# Reshaping a minibinder along a phasin's helices

The target, a phasin domain-containing protein from Paracoccaceae: MGTMKKDLIGGLPMPGLDMAMFLRPQVRMAEALLKQNVEVLDFLKVRFERDRALMGELAKAADPQEAMAIWSGFWQGALGDYASETNKLAAAVTEIAEQAVRTATEEGAALTKVMTPVTKAD

The starting design, an 89-residue minibinder: NKRFAKLVIEMLKQIVKSALDVVANIDEDALDEFASALKEIADRKKKKKPKDDDDGKKKIRKAAKRLLLARFIKKELDNILKLLDILSS

Structure prediction before any mutation:
């Protein structure tokens, strides 16, 4: 009798309602934030690999001029990587922020409808 | 020569320390810009000016980019300083 258990939510006999459907906007937001965290971790992994390579190149530098060239090239590449990643993440953060504001506005309007339908004459 | 290499490493460490001070100031300013941009969007939603949403969205994106840039540079400078300390020990 598995289908009869699906009709119960929190022990109440309420057919057709499940927690995933009720929490879907919050789950979508959490998934978007986690996706961005994974992107950040992937980016940092690449940057730390470049940091390790920098140490190896500095250890092999024959003179200060070569060390400075290695240092300059490292940062030129790093700043390029930062620019690309920050553009990508800033777009995602902007969309998440706008979605959060839109959701709060829609929840306020929905509460107003629930509170006023008895008093509003059609 | 170890003396020569150590002198170069110490010079790089001082450059990193100076850069960390600059980035800390940029990070604080960028956070203030981001918070201000969010407040502007919330205020515009109250006044129901939807055409300004594109302008507010651009301000958020610019502030977020600057904040993320400061945070990434700071994190990498911190890591590089630790690694240079190891090389100079």
């Amino acid at each position: 009798m598995g289908t009869m258990k699906k009709d119960l939510i929190g022990g109440l006999p309420m057919p057709g309602l499940d927690m995933a459907m009720f929490l879907r906007p919050q789950v979508r937001m959490a998934e978007a934030l986690l996706k961005q965290n994974v992107e950040v971790l992937d980016f940092l992994k690449v940057r730390f690999e470049r940091d390790r390579a920098l140490m190896g190149e500095l250890a092999k530098a024959a003179d200060p001029q070569e060390a400075m060239a290695i240092w300059s090239g490292f940062w030129q590449g790093a700043l390029g990587d930062y620019a690309s990643e920050t553009n990508k993440l800033a777009a995602a953060v902007t969309e998440i922020a706008e979605q959060a504001v839109r959701t709060a506005t829609e929840e306020g309007a929905a509460l107003t409808k629930v509170m006023t339908p008895v008093t509003k004459a059609d | 020569n170890k003396r020569f290499a150590k002198l170069v490493i110490e010079m790089l460490k001082q450059i990193v320390k100076s850069a960390l001070d600059v980035v800390a100031n940029i990070d604080e300013d960028a956070l203030d810009e981001f918070a201000s941009a969010l407040k502007e969007i919330a205020d515009r939603k109250k006044k129901k000016k939807p055409k300004d949403d594109d302008d507010g969205k651009k301000k958020i994106r610019k502030a977020a980019k600057r904040l993320l840039l400061a945070r990434f540079i700071k994190k990498e400078l911190d890591n590089i300083l630790k690694l240079l300390d190891i090389l100079s020990s």

The site was long and mostly helical. At one end, the binder's first helix met the target's loop around P64 and a hydrophobic patch formed by L58, M68 and W71. In the middle, the binder's second helix set F72 against a cluster including target F43, Y82 and L89, and paired its E76 with target R47. At the other end, both binder helices lay along the target helix running from T86 to E98.

Each candidate carried one or two swaps made on the parent, meaning the best design so far. All the structures and effects we will discuss came from computation, and none from experiment.

## The two ends of the site

We begin with R61H, in the second helix, which gave a binder predicted to hold about as tightly as the parent. Arginine had rested against target A90 and A91, whereas histidine reached only A90. The A91 contact seemed to matter little, and the parent stayed.

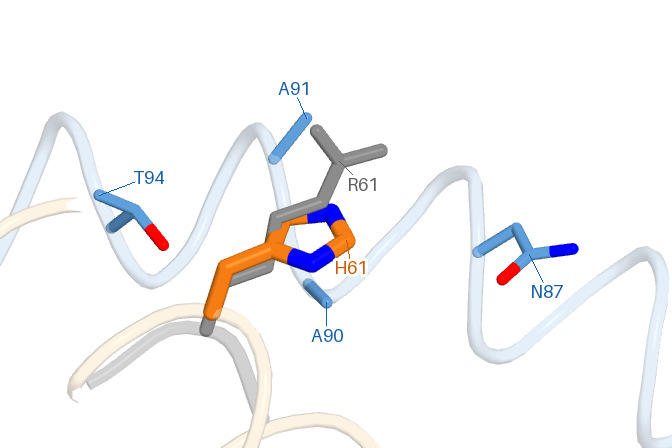
R61H near target N87, A90, A91 and T94, with the old side chain gray, the new one orange and the target's residues blue. These views use one predicted model apiece and draw its polar contacts as dashes; the text follows the consensus of the predictions, so the two can differ.

As a result of L12Y, in the first helix, a great deal of predicted affinity was lost. Leucine had nestled among target L58, M68 and W71. Tyrosine kept only W71, and binder V8 came away from target P64. Perhaps this greasy patch could not accommodate a ring tipped with a polar hydroxyl.

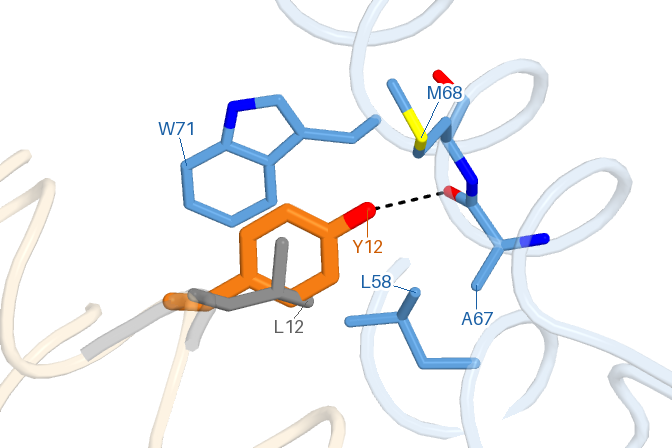
L12Y beside target L58, A67, M68 and W71.

The F4Y candidate was expected to keep roughly the parent's affinity. Near the start of the first helix, phenylalanine had leaned on target loop residues D63 and P64, and tyrosine retained P64. The hydroxyl was tolerated here, but F4 stayed.

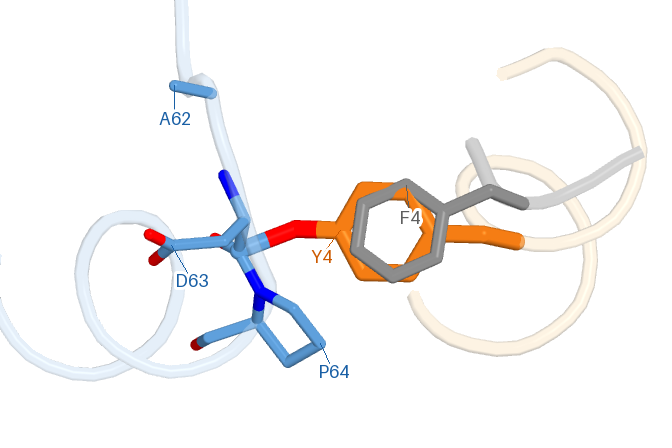
F4Y beside target A62, D63 and P64.

With I80T and L87F installed late in the second helix, the binder proved far inferior in the prediction. Threonine kept target W71 but lost D51, while F87 added target A59 to its M55 contact. Binder N79 also lost its hydrogen bond to target D51, and new contacts elsewhere did not compensate. A small polar residue may have suited position 80 poorly, though either swap could have been responsible.

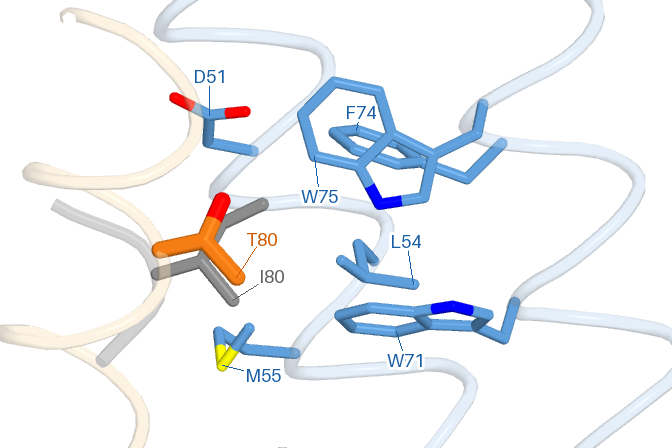
I80T among target D51, M55, W71, F74 and W75.

Swapping in L12F and L69V left the modelled binding much like the parent's. F12 kept the leucine's partners and added target A67, while position 69, in the second helix, traded target Y82 for T86. Neither swap was kept, but a ring apparently fitted at position 12, which pointed to the hydroxyl as tyrosine's problem.

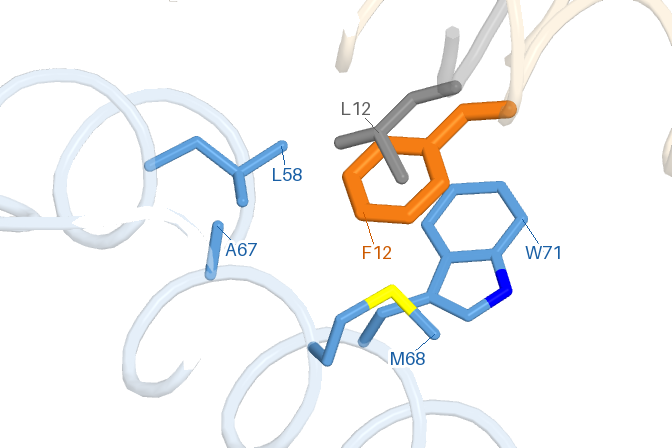
L12F beside target L58, A67, M68 and W71.

## Along the target helix from T86

Next came F34W with K65H, and the result was a looser binder by prediction. Phenylalanine had sat against target V93, but tryptophan only grazed V93 and A97. Histidine moved position 65's hydrogen bond from target N87 to T86. The two effects could not be separated.

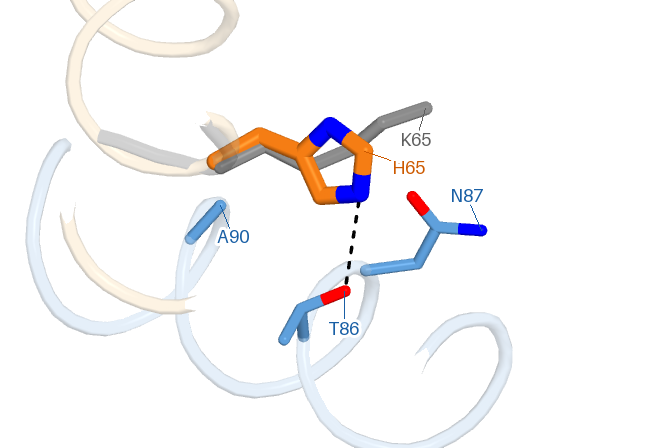
K65H near target T86, N87 and A90.

As a result of F34V and L38E, computed affinity fell sharply. These first-helix positions had touched target V93 and A97 respectively, and neither replacement held a lasting contact. The hydrogen bond from binder K65 to target N87 went too. Stripping away hydrophobic surface was a plausible cause.

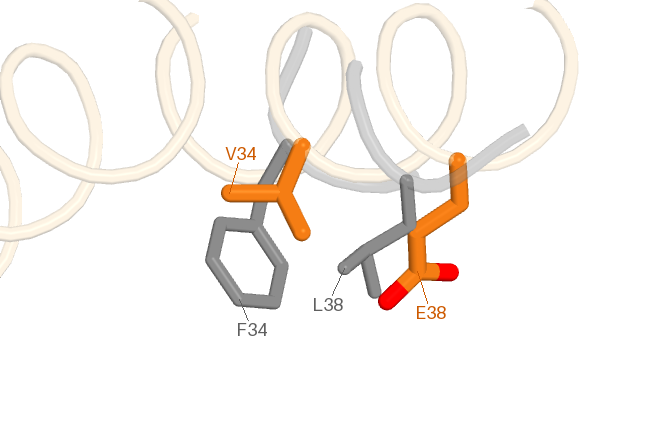
F34V and L38E, with the old binder laid onto the new pose and no target residue close enough to draw.

The I41F candidate was predicted to gain affinity. Isoleucine, in the first helix, had found no consistent partner, whereas phenylalanine lay against target E98 and V101. The longer side chain presumably bridged a gap to the valine and the glutamate's carbon stalk. This candidate became the parent.

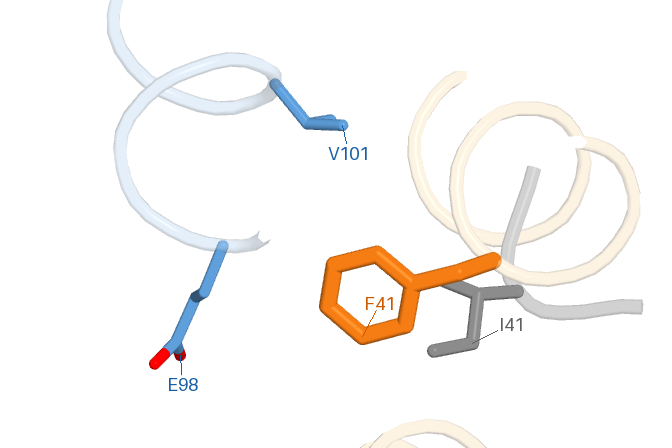
I41F beside target E98 and V101.

## The face of the second helix

With I73E and E76I installed, the binder was predicted to be far inferior. In the parent, I73 had touched target Y82, while E76 made a salt bridge to target R47 and a hydrogen bond to Y82. The candidate could not be placed reliably, so its contacts were unknown. Reversing the hydrophobic and charged positions probably mismatched this surface.

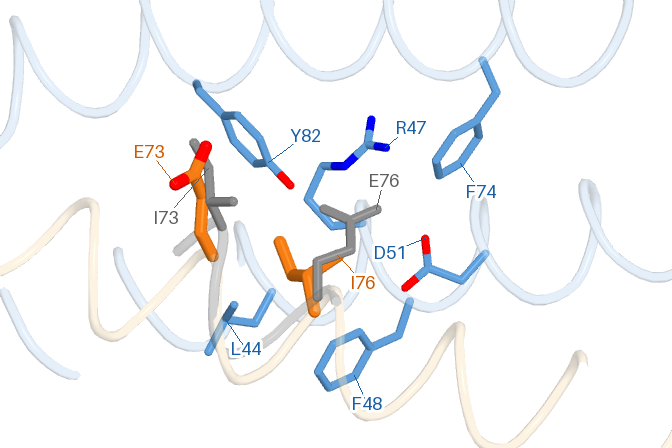
E76I and I73E laid onto the parent's pose, near target R47, D51 and Y82.

Swapping in L83M left predicted binding about where it was. Methionine, also hydrophobic and similar in size, covered target D51 and M55 as leucine had. L83 stayed.

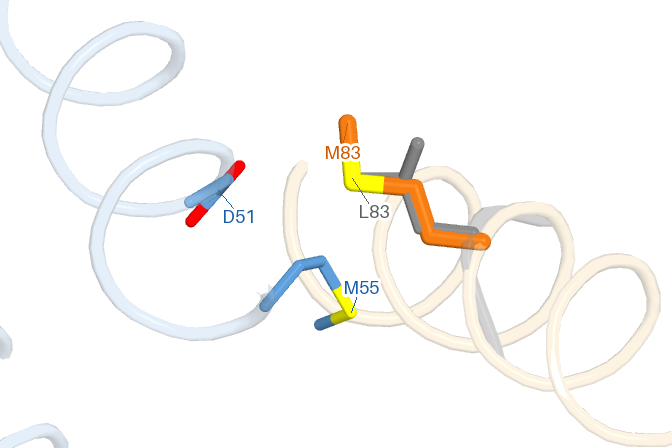
L83M beside target D51 and M55.

Then R61H was evaluated on the parent carrying F41, and the modelled binding was again about as tight. Histidine preserved the contacts with target A90 and A91 and a backbone hydrogen bond to T94. Arginine's charge seemed dispensable, though the swap was not adopted.

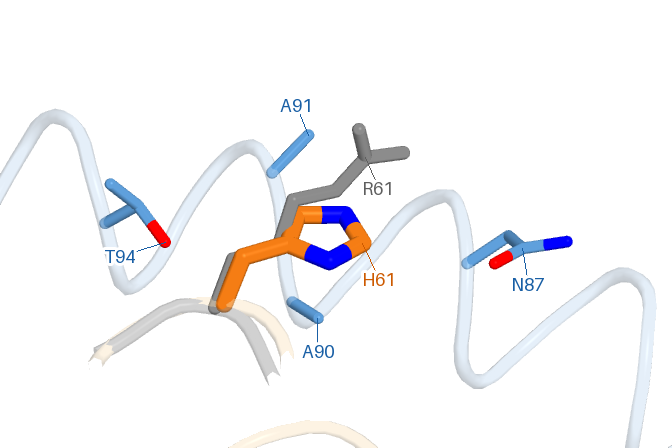
R61H near target N87, A90, A91 and T94.

As a result of I60E and K65R, much of the expected affinity was lost. I60 had rested on target T94, and K65 had touched target A90 and hydrogen-bonded to N87. No trustworthy arrangement emerged for the candidate. Burying a charge at position 60 might have been costly, but the arginine could not be cleared.

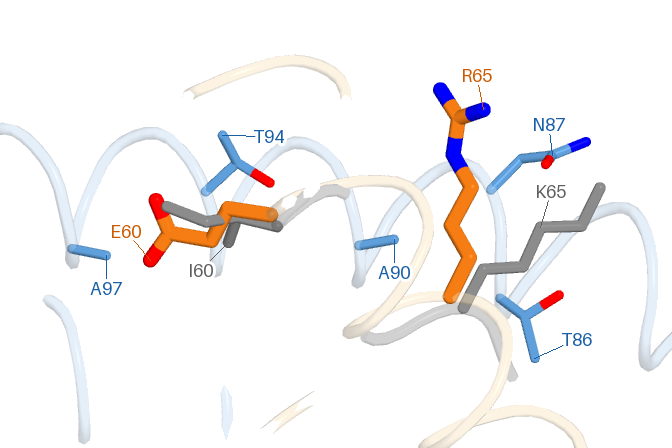
K65R and I60E laid onto the parent's pose, near target N87, A90 and T94.

## The polar centre and its hydrophobic flanks

The candidate with A5L and E76D was predicted to gain affinity. In the first helix, leucine reached target A59, where alanine had made no stable contact. Aspartate kept the salt bridge to target R47 and the hydrogen bond to Y82, and now pressed against Y82 instead of D51, although that like charge stayed close. Binder L87 lost target M55. Either swap might have supplied the benefit, and both went into the new parent.

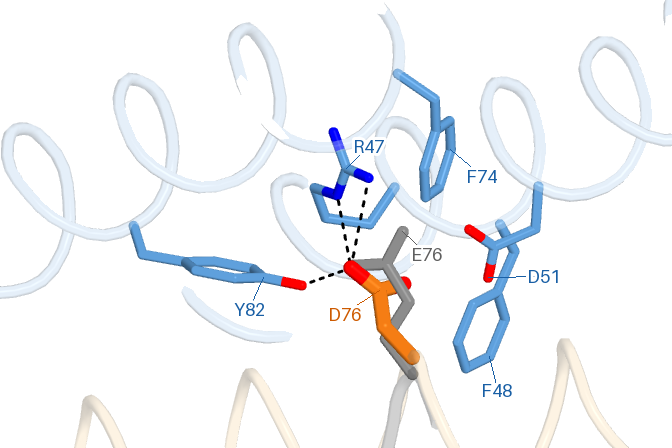
E76D among target R47, F48, D51, F74 and Y82.

With N79Y installed in the second helix, the binder proved roughly equivalent in the prediction. Asparagine had touched target F48 and hydrogen-bonded to D51. Tyrosine gave up that bond and spread over target F48, D51 and R52, possibly an even trade. N79 stayed.

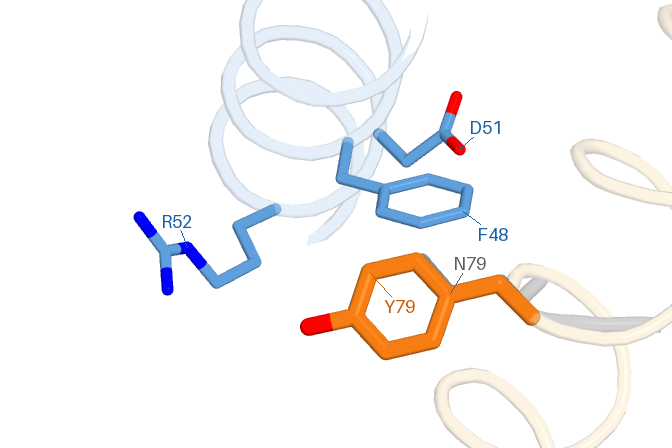
N79Y beside target F48, D51 and R52.

Swapping in L12F and I80V gave computed binding much like that of the parent, which was retained. F12 lost target M68 but held L58 and W71. Valine kept target D51, W71 and F74 and exchanged W75 for L54, so a smaller hydrophobic residue seemed acceptable. Binder L5 left target A59 without an evident net cost.

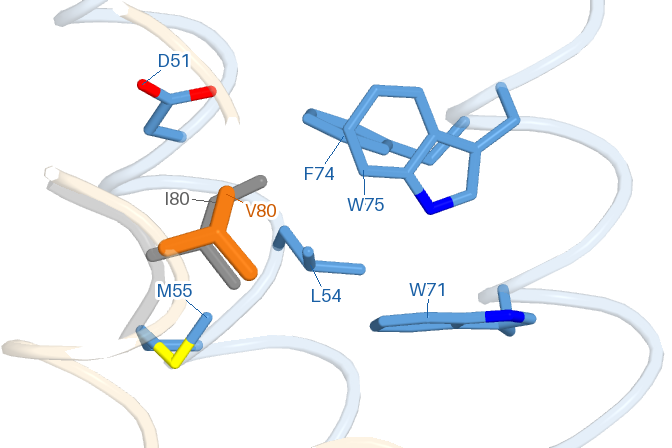
I80V among target D51, L54, W71, F74 and W75.

Next under evaluation were L69M and N79Y, and the binder was expected to be about as tight as the parent. Methionine took over leucine's contact with target Y82, and tyrosine again lay on target F48 and D51 without the hydrogen bond. Neither was carried forward.

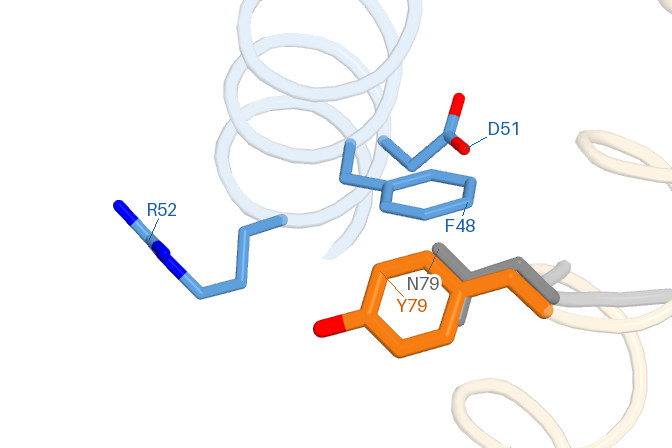
N79Y near target F48, D51 and R52.

As a result of F72N and N79Y, predicted affinity dropped. F72 had fitted among target V40, F43, Y82, E85, T86 and L89, but asparagine reached only V40. Among other shifts, binder K57 lost its salt bridge to target E95. Y79 still met target F48 and D51, and that swap alone had been neutral, so losing the ring at 72 was the likely cause.

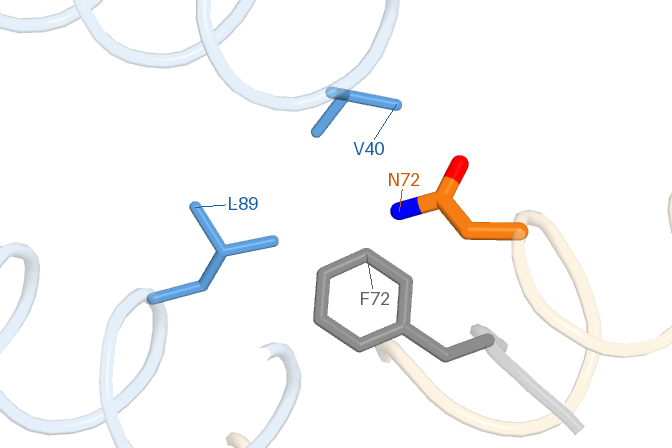
F72N near target V40 and L89, with the old binder laid onto the new pose.

The candidate with L12F and F34P was expected to lose affinity. F12 kept target L58, M68 and W71, but proline let go of target V93. Nearby, binder I60 lost target T94 and binder K57 lost its bridge to target E95. Because L12F had been tolerated in other pairs, suspicion fell on proline, which also tends to disrupt helices.

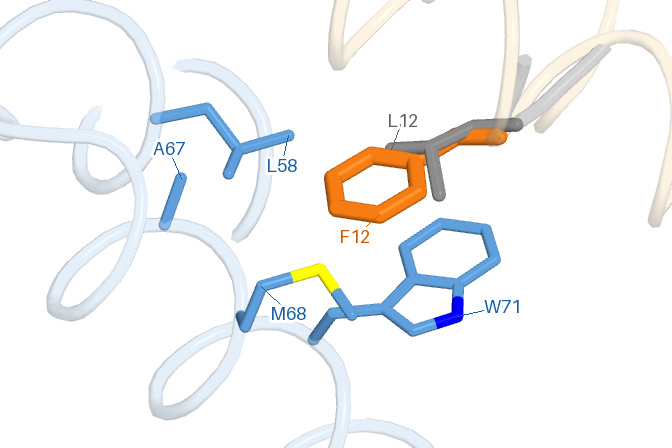
L12F beside target L58, A67, M68 and W71.

## The interface as a whole

The best design carried A5L, I41F and E76D, and was predicted to bind far better than the start, with a confidently modelled interface.

Its sequence: NKRFLKLVIEMLKQIVKSALDVVANIDEDALDEFASALKEFADRKKKKKPKDDDDGKKKIRKAAKRLLLARFIKKDLDNILKLLDILSS

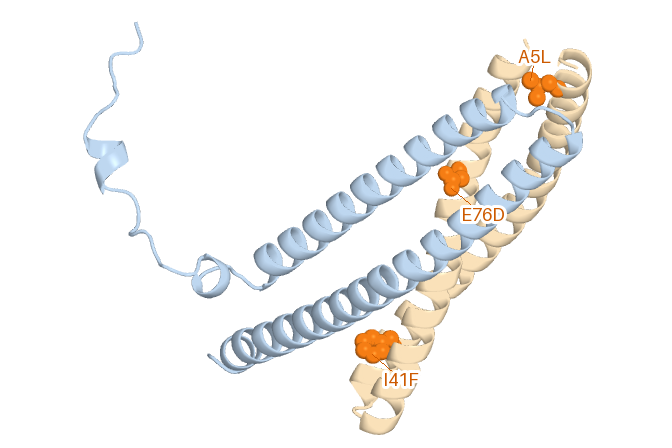
The final complex, with the target pale blue, the binder pale orange and the side chains changed by A5L, I41F and E76D as orange spheres.

So what did this target want? The predictions favored hydrophobic anchors spread along the site: binder F72 in the cluster around target F43, Y82 and L89, and binder F41 against target E98 and V101. They probably also favored binder F34 on target V93, although it was only ever changed alongside another residue. Around target W71, they accepted leucine or phenylalanine at binder position 12, and isoleucine or valine at 80.

In the centre, they favored an acidic residue at binder position 76 facing target R47 and Y82, with aspartate doing best when accompanied by binder L5. Binder positions 4, 61, 69, 79 and 83 tolerated the alternatives tried without gaining from them.

The predictions argued against tyrosine at binder position 12 and a small polar residue at 72. Less certainly, since the swaps came in pairs, they also disfavored proline at 34, threonine at 80, and glutamate in place of the hydrophobic side chains at 38, 60 and 73.